# A nanobody against a bacterial YlxR family protein

The target is a bacterial protein of the YlxR family. Its site combines strand, loop and helix, with exposed hydrophobic side chains among charged ones.

Target sequence: MLENYKKIERLCIVCRKKKSKGDLIRITRTPDGLVKIDLFKKLPGRGAYICSTIDCISKLKREDSLAYALKTKINREQFAEIKRELESLLERGDVKGESL

Starting nanobody: QVQLVESGGGLVQAGGSLRLSCAASGSDFRIEDMGWYRQAPGKQRDFLAVITSEGYPVYADSVKGRFTISRDNAKNTAYLQMNSLKVEDTAVYYCAAEARQYGIRLYWGQGTQVTVSS

A model of the two together, with the target as the first chain:
């Protein structure tokens, strides 16, 4: 019954564990090169997924994790903003928005 | 806080059309991407469409060619034009939006009922 519409899983770029896509936060590099958090998880482009946990978000690295997964350079200012926004999502618990 | 209010729902005969609106309001916010979902009784919420602030639309396969998402950024409003409606399109339609105040959040409207009669 759970597999009548295949469950989509992705690897967290930090802990490398497979999780349901719904339990992960997606960071997307859009085709026009914009890197942003993608709460709908529907935008085209390369996606990187991270657990919505303090443990994974605190260990997120600019080059070895995020830039590597997205195959693009990410400057320190962009990275700092993305990390602040991830931390803000943890405080509010908003990663489960699609469950409504 | 950002509020989303859907309008334009109602009763329509099969083959007909409806246009839904979703207006965002609040103080000191910026709307990013906006989208539409629907939920029929006893079913999971289904994604329909999302449109970026730049106007780039993405559609679920089930509605391509029948539904068109658009937006008016000056009014912080998204629209869903629904043509060739079928009884199976009967559902509560929800607007969702990514908005920035103290960081990015996904906000949901309360929903508007669409009923398609044969």
């Amino acid at each position: 019954m759970l597999e009548n519409y295949k469950k989509i899983e992705r690897l967290c770029i930090v802990c490398r564990k497979k999780k349901s896509k719904g339990d992960l936060i997606r960071i997307t590099r859009t085709p026009d090169g914009l890197v942003k958090i993608d709460l709908f998880k529907k935008l085209p482009g390369r996606g990187a997924y991270i657990c919505s946990t303090i443990d994974c978000i605190s260990k997120l690295k600019r080059e070895d994790s995020l830039a590597y997964a997205l195959k693009t350079k990410i400057n320190r200012e962009q990275f700092a903003e993305i990390k602040r926004e991830l931390e803000s999502l943890l405080e509010r618990g908003d990663v489960k928005g699609e469950s409504l | 806080q950002v509020q989303l209010v859907e309008s334009g729902g109602g009763l329509v005969q099969a083959g007909g059309s409806l246009r839904l609106s979703c207006a965002a309001s609040g103080s000191d916010f910026r709307i990013e991407d906006m989208g539409w979902y629907r939920q029929a009784p006893g079913k999971q919420r289904d994604f329909l469409a999302v449109i970026t602030s730049e106007g780039y639309p993405v559609y679920a396969d089930s509605v391509k060619g029948r539904f068109t998402i658009s937006r008016d950024n000056a009014k912080n409003t998204a629209y869903l034009q629904m043509n060739s409606l079928k009884v199976e399109d009967t559902a509560v339609y929800y607007c969702a939006a990514e908005a920035r105040q103290y960081g990015i959040r996904l906000y949901w409207g309360q929903g508007t009922q669409v009923t398609v009669s044969s």

Numbering is sequential along each chain, rather than an antibody scheme. At the start, the binder's CDR3 and framework surround target L39 and F40, while CDR3 also reaches target E85, R92 and D94. All structures and outcomes here are computed, with binding predicted from a model's score for the interface. Each step mutates the incumbent, the best binder so far.

## Step 1: E98I and R105M

In CDR3, E98 hydrogen-bonds to the backbone of target L39 and F40, near the like-charged D38. R105 pairs with target D94 but lies close to R92. The variant scores level with the incumbent, which stays. Both new residues keep some packing without the polar bonds, so relief from repulsion may offset those losses.

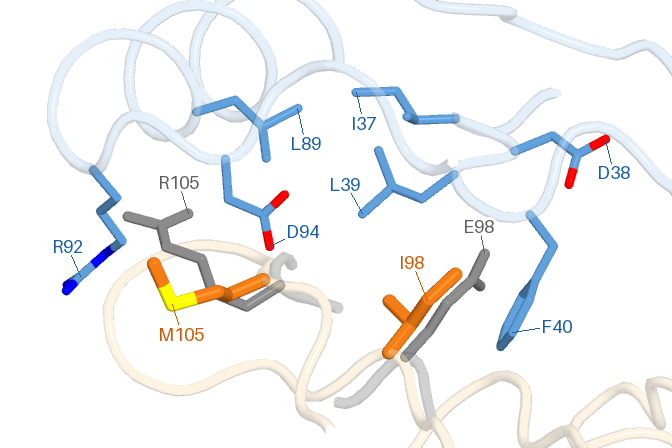
E98I and R105M near target L39, F40 and R92, with old side chains gray, new ones orange and target residues blue. Throughout, dashed lines are the polar contacts of just the one model drawn; the text counts only contacts that most of the models share.

## Step 2: Y102F and I104V

CDR3's Y102 grazes target S88, and I104 packs against target L39 and E85. The pair is inferior by the score. Both positions gain backbone hydrogen bonds to target R92, but the shorter V104 loses E85, a possible cause.

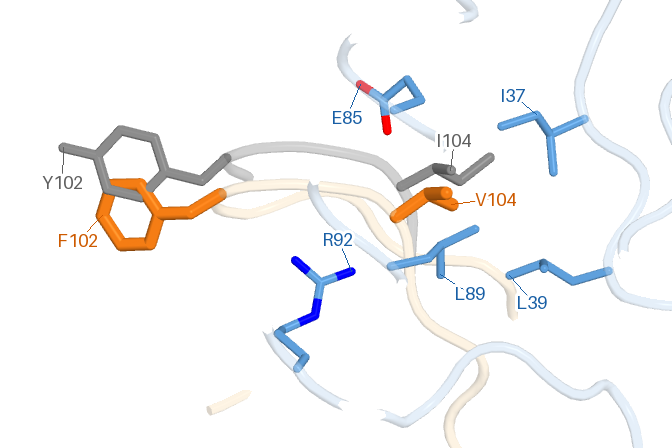
Y102F and I104V near target L39, E85 and R92.

## Step 3: D33N and Y56Q

D33 in CDR1 forms a salt bridge with target K36 and touches F40; Y56 in CDR2 rests on target P44. The score hardly moves, and neither is kept. N33 adds target L43, while Q56 makes only glancing contact. Binder E54 now pairs with target K36, perhaps replacing the lost bridge.

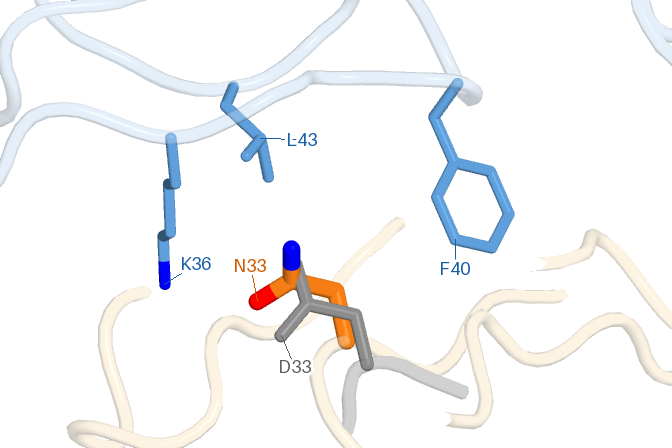
D33N beside target K36, F40 and L43.

## Step 4: E98Q and L106M

E98 binds the target backbone near D38, and CDR3's L106 packs against target L39, F40 and G97. This variant scores above the incumbent and replaces it. Q98 hydrogen-bonds to the backbone of target I37 and L39, and M106 retains L39 and F40. The neutral amide plausibly helps by bonding without repelling D38, though neither mutation is isolated.

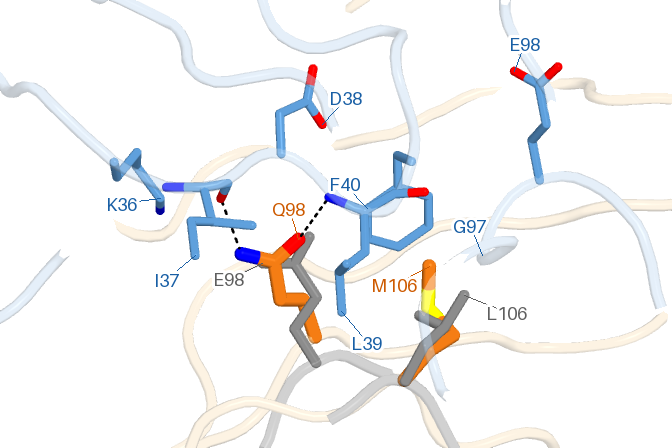
E98Q and L106M near target I37, D38, L39 and F40.

## Step 5: Y102D and M106I

Y102 now has a backbone hydrogen bond to target R92, and M106 lies against target L39 and F40. The mutations are predicted to weaken binding greatly. The pose shifts, placing D102 near target E81 and taking I106 off F40. Charge repulsion or isoleucine's branched shape could be responsible.

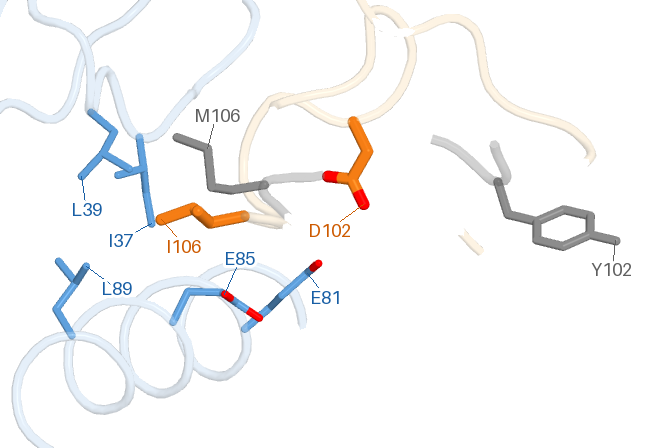
Y102D and M106I near target L39 and E81, with the old binder laid onto the new pose.

## Step 6: G35Y and V58P

G35 in CDR1 just brushes target F40, and V58 in CDR2 contacts target P44. The variant scores far below the incumbent, and the model cannot place it reliably. Tyrosine may crowd F40, or proline may distort the binder's backbone.

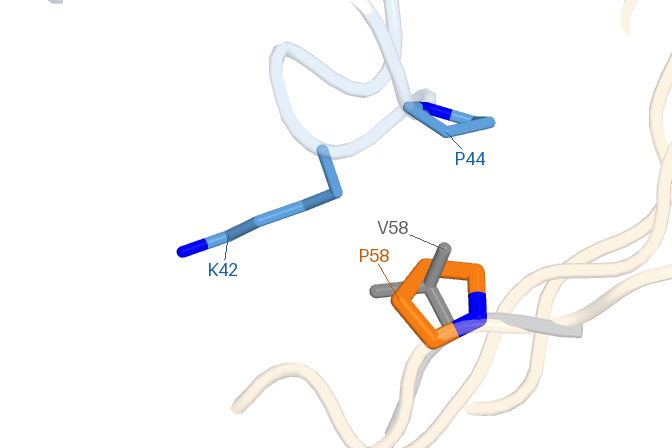
V58P near target K42 and P44, laid onto the earlier design's pose.

## Step 7: G35S, G103D and R105K

G35 skims target F40, CDR3's G103 skims target E85 and R92, and R105 pairs with target D94. The result is far inferior by the score. No dependable binding mode emerges, so contacts cannot apportion the loss.

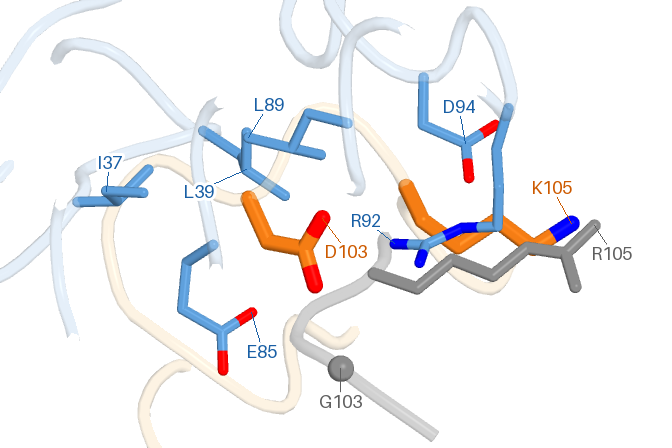
G103D and R105K near target E85, R92 and D94, laid onto the earlier design's pose.

## Step 8: D33N and G35E

D33 contacts target K36, F40 and L43, with G35 at the edge of F40. Predicted binding weakens sharply, and the placement is uncertain. Since D33N was tolerated in step 3, the likelier cause is a charged glutamate beside the hydrophobic ring.

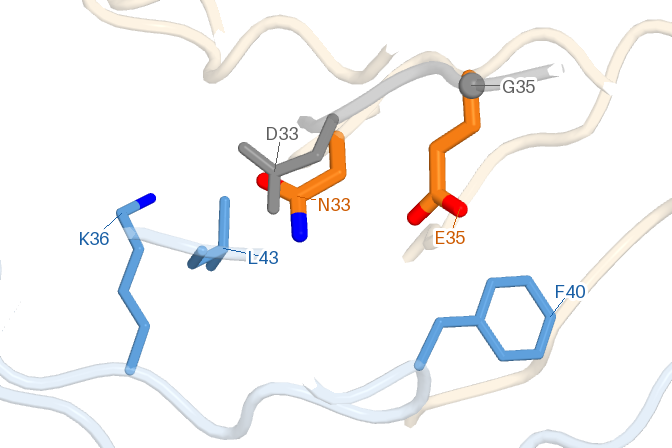
D33N and G35E near target K36, F40 and L43.

## Step 9: E32A, E54N and A96Y

CDR1's E32 pairs with target K36, CDR2's E54 sits near target D32, and CDR3's A96 touches target F40. Together the mutations score far below the incumbent. In an altered pose, A32 scarcely reaches K36 and N54 has no lasting contact. Y96 still meets F40, but its bulk may displace the binder.

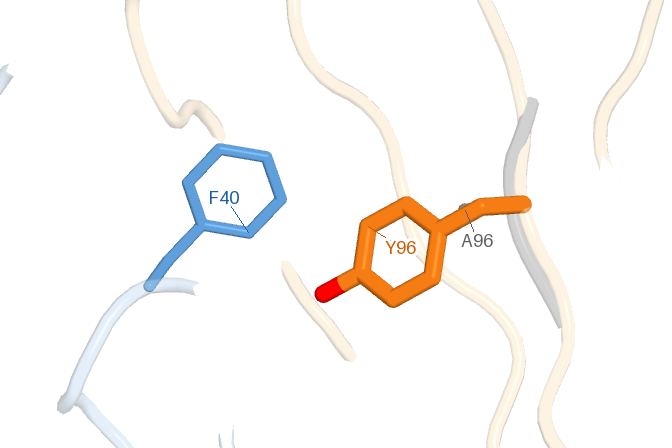
A96Y beside target F40, with the old binder laid onto the new pose.

## Step 10: D33E and G35N

D33 bridges to target K36, while G35 lightly touches target F40. The pair is greatly inferior by the score and has no trustworthy pose. D33E preserves the charge, which points suspicion toward the added side chain at 35.

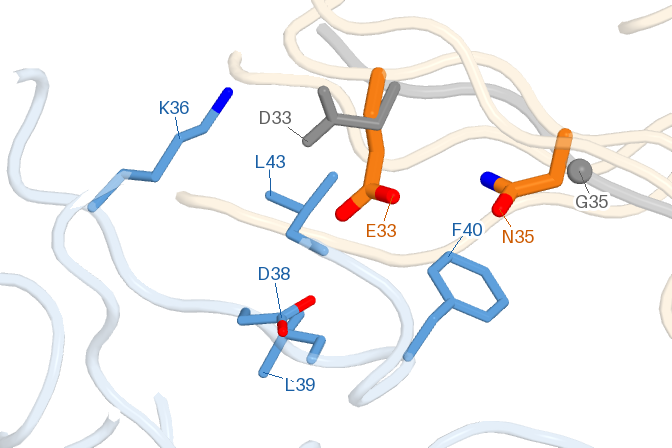
D33E and G35N near target K36 and F40.

## Step 11: G35S and Y56T

G35 borders target F40, and Y56 packs against target P44. The variant scores below the incumbent. S35 packs against F40, so serine can fit, but T56 nearly loses P44 and binder T52 loses it too. Thinner CDR2 packing may contribute.

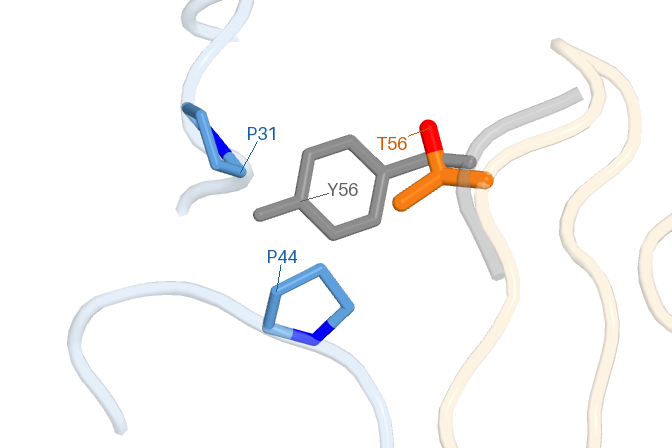
Y56T near target P31 and P44.

## Step 12: Y56H and I104L

Y56 rests on target P44. I104 packs against target E85 and L89, with backbone hydrogen bonds to E85 and R92. The pair is predicted to strengthen binding and becomes the incumbent. H56 packs against target P31 and D32 and hydrogen-bonds to D32, while L104 reaches target I37 and L39. A polar ring suits the acidic loop and leucine suits the hydrophobic patch, so either may help.

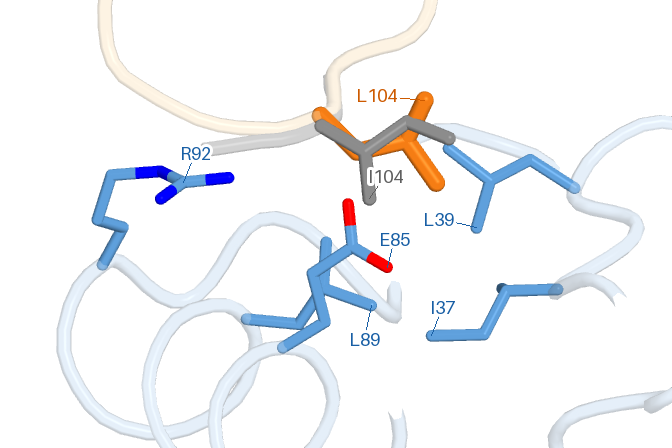
I104L among target I37, L39, E85 and R92.

## Step 13: R30T, P57T and R105G

R30 in CDR1 and P57 in CDR2 make no persistent contact; R105 sits between target R92 and D94. The score is essentially unchanged, and the incumbent stays. Neither threonine engages, and G105 gives up the salt bridge. As in step 1, arginine's attraction and repulsion may roughly cancel.

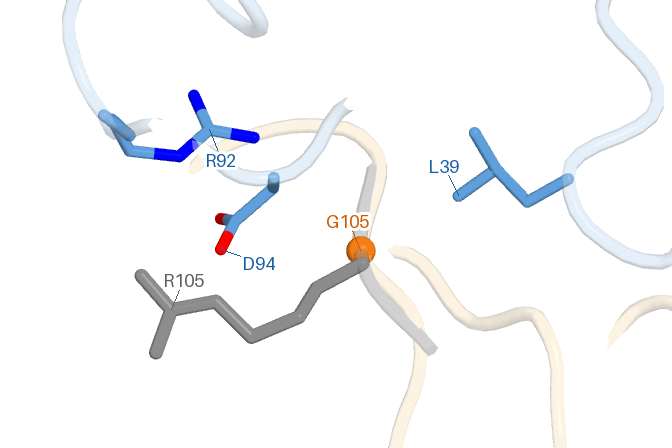
R105G near target L39, R92 and D94.

## Step 14: G35N and R105K

G35 grazes target F40, and R105 pairs with target D94. The variant scores far below the incumbent, with no credible placement. Position 105 has tolerated larger chemical changes, making N35 the stronger suspect, although K105 also featured in step 7's drop.

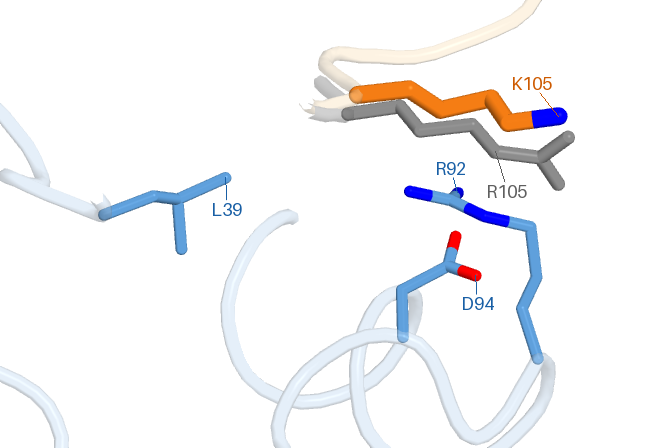
R105K near target R92 and D94, laid onto the earlier design's pose.

## Step 15: S53R and Q98K

CDR2's S53 brushes target K36. Q98 bonds to the backbone of target I37 and L39 and packs against L39 and F40. The mutations are predicted to weaken binding severely. R53 finds no stable partner, and K98 loses F40 and the L39 hydrogen bond. It also approaches target K36, where positive charge is probably repelled.

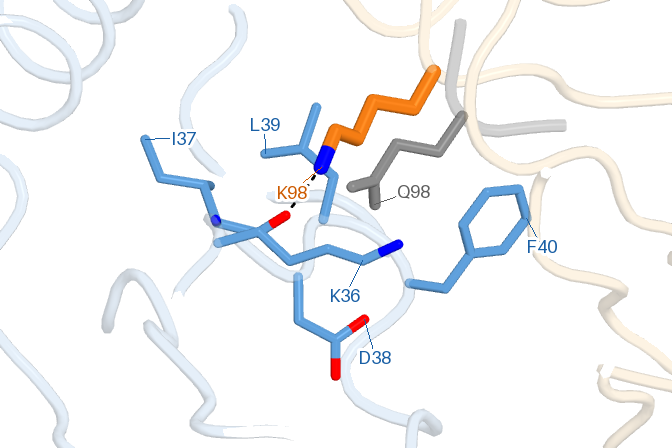
Q98K near target K36, I37, L39 and F40.

## Step 16: Y102G and M106L

Y102 only skims target R92, and M106 packs against target L39 and F40. The variant ties with the incumbent and is not kept. G102 has no steady contact, while L106 keeps both partners. Leucine's adequacy suggests that Q98 supplied step 4's gain.

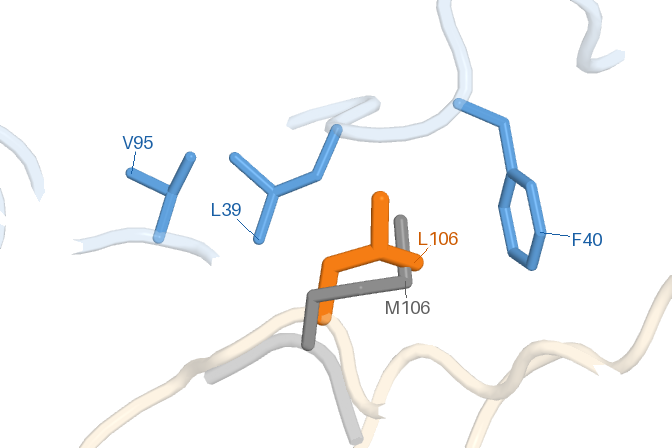
M106L beside target L39 and F40.

## Step 17: E32I, V58A and Y102G

E32 now barely reaches target K36, V58 contacts target P44, and Y102 grazes target R92. The trio is superior by the score and becomes the incumbent. I32 makes no lasting contact, A58 retains P44, and G102 stays marginal. Binder S53 and E54 gain a hydrogen bond and a salt bridge to target K36, so the benefit may be indirect.

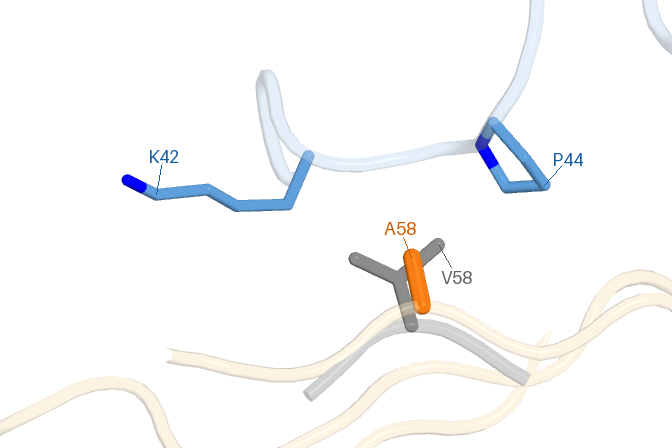
V58A near target K42 and P44.

## Step 18: D33F and E54R

D33 and E54 both pair with target K36, and E54 also contacts target D32 and L34. The variant scores below the incumbent. F33 packs against target K36, F40 and L43, and R54 against D32. Both salt bridges to K36 vanish, along with binder S53's hydrogen bond, probably outweighing the added packing.

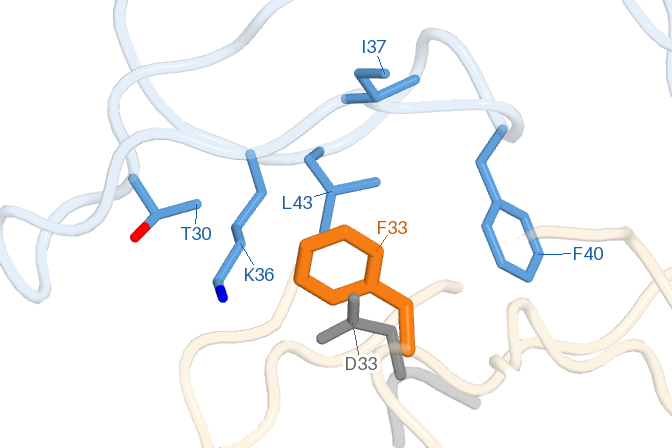
D33F near target K36, F40 and L43.

## Step 19: H56L and G103D

H56 contacts target P31 and hydrogen-bonds to D32; G103 grazes target R92. Predicted binding is about the same, so the incumbent stands. L56 keeps packing but loses the hydrogen bond, while D103 bonds to target S88 and pairs with R92. These effects may balance.

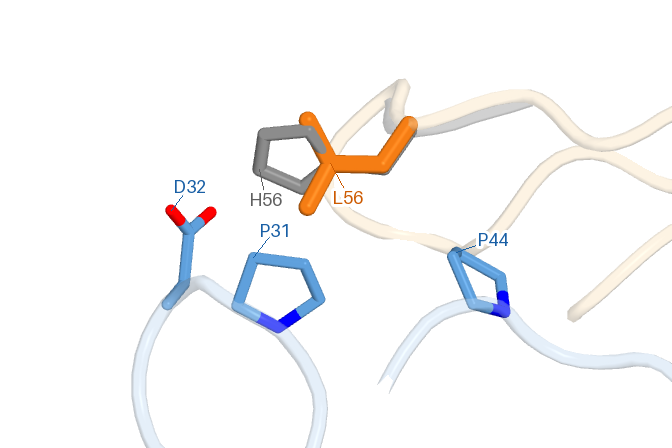
H56L near target P31, D32 and P44.

## The resulting design

The best design comes from step 17 and carries E32I, Y56H, V58A, E98Q, Y102G, I104L and L106M. It scores far above the start, with a confidently predicted interface.

Final sequence: QVQLVESGGGLVQAGGSLRLSCAASGSDFRIIDMGWYRQAPGKQRDFLAVITSEGHPAYADSVKGRFTISRDNAKNTAYLQMNSLKVEDTAVYYCAAQARQGGLRMYWGQGTQVTVSS

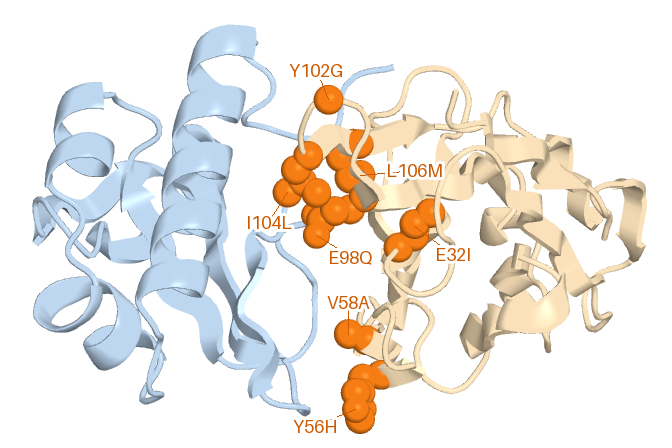
The final complex, with the target pale blue, the binder pale orange and side chains differing from the start as orange spheres.

## What this target wants

The predictions favor a hydrophobic enclosure for target I37, L39 and F40, built from binder Y37, V50, leucine at 104, and methionine or leucine at 106. At binder 98, they favor neutral glutamine, which bonds to the target backbone between oppositely charged K36 and D38.

Target K36 appears to want acidic and polar partners, supplied by binder D33, S53 and E54. Binder H56 suits target P31 and D32, and a small A58 suffices against target P44. Farther out, binder R100 pairs with target E85, and framework R45, Y94 and W108 hold target L100. Binder 102 and 105 can each manage without a side chain.

The predictions favor keeping G35, since every variant replacing it scores lower, and avoiding bulk at binder 96, aspartate at 102 and added positive charge near target K36. These preferences remain inferences, because every step combines mutations.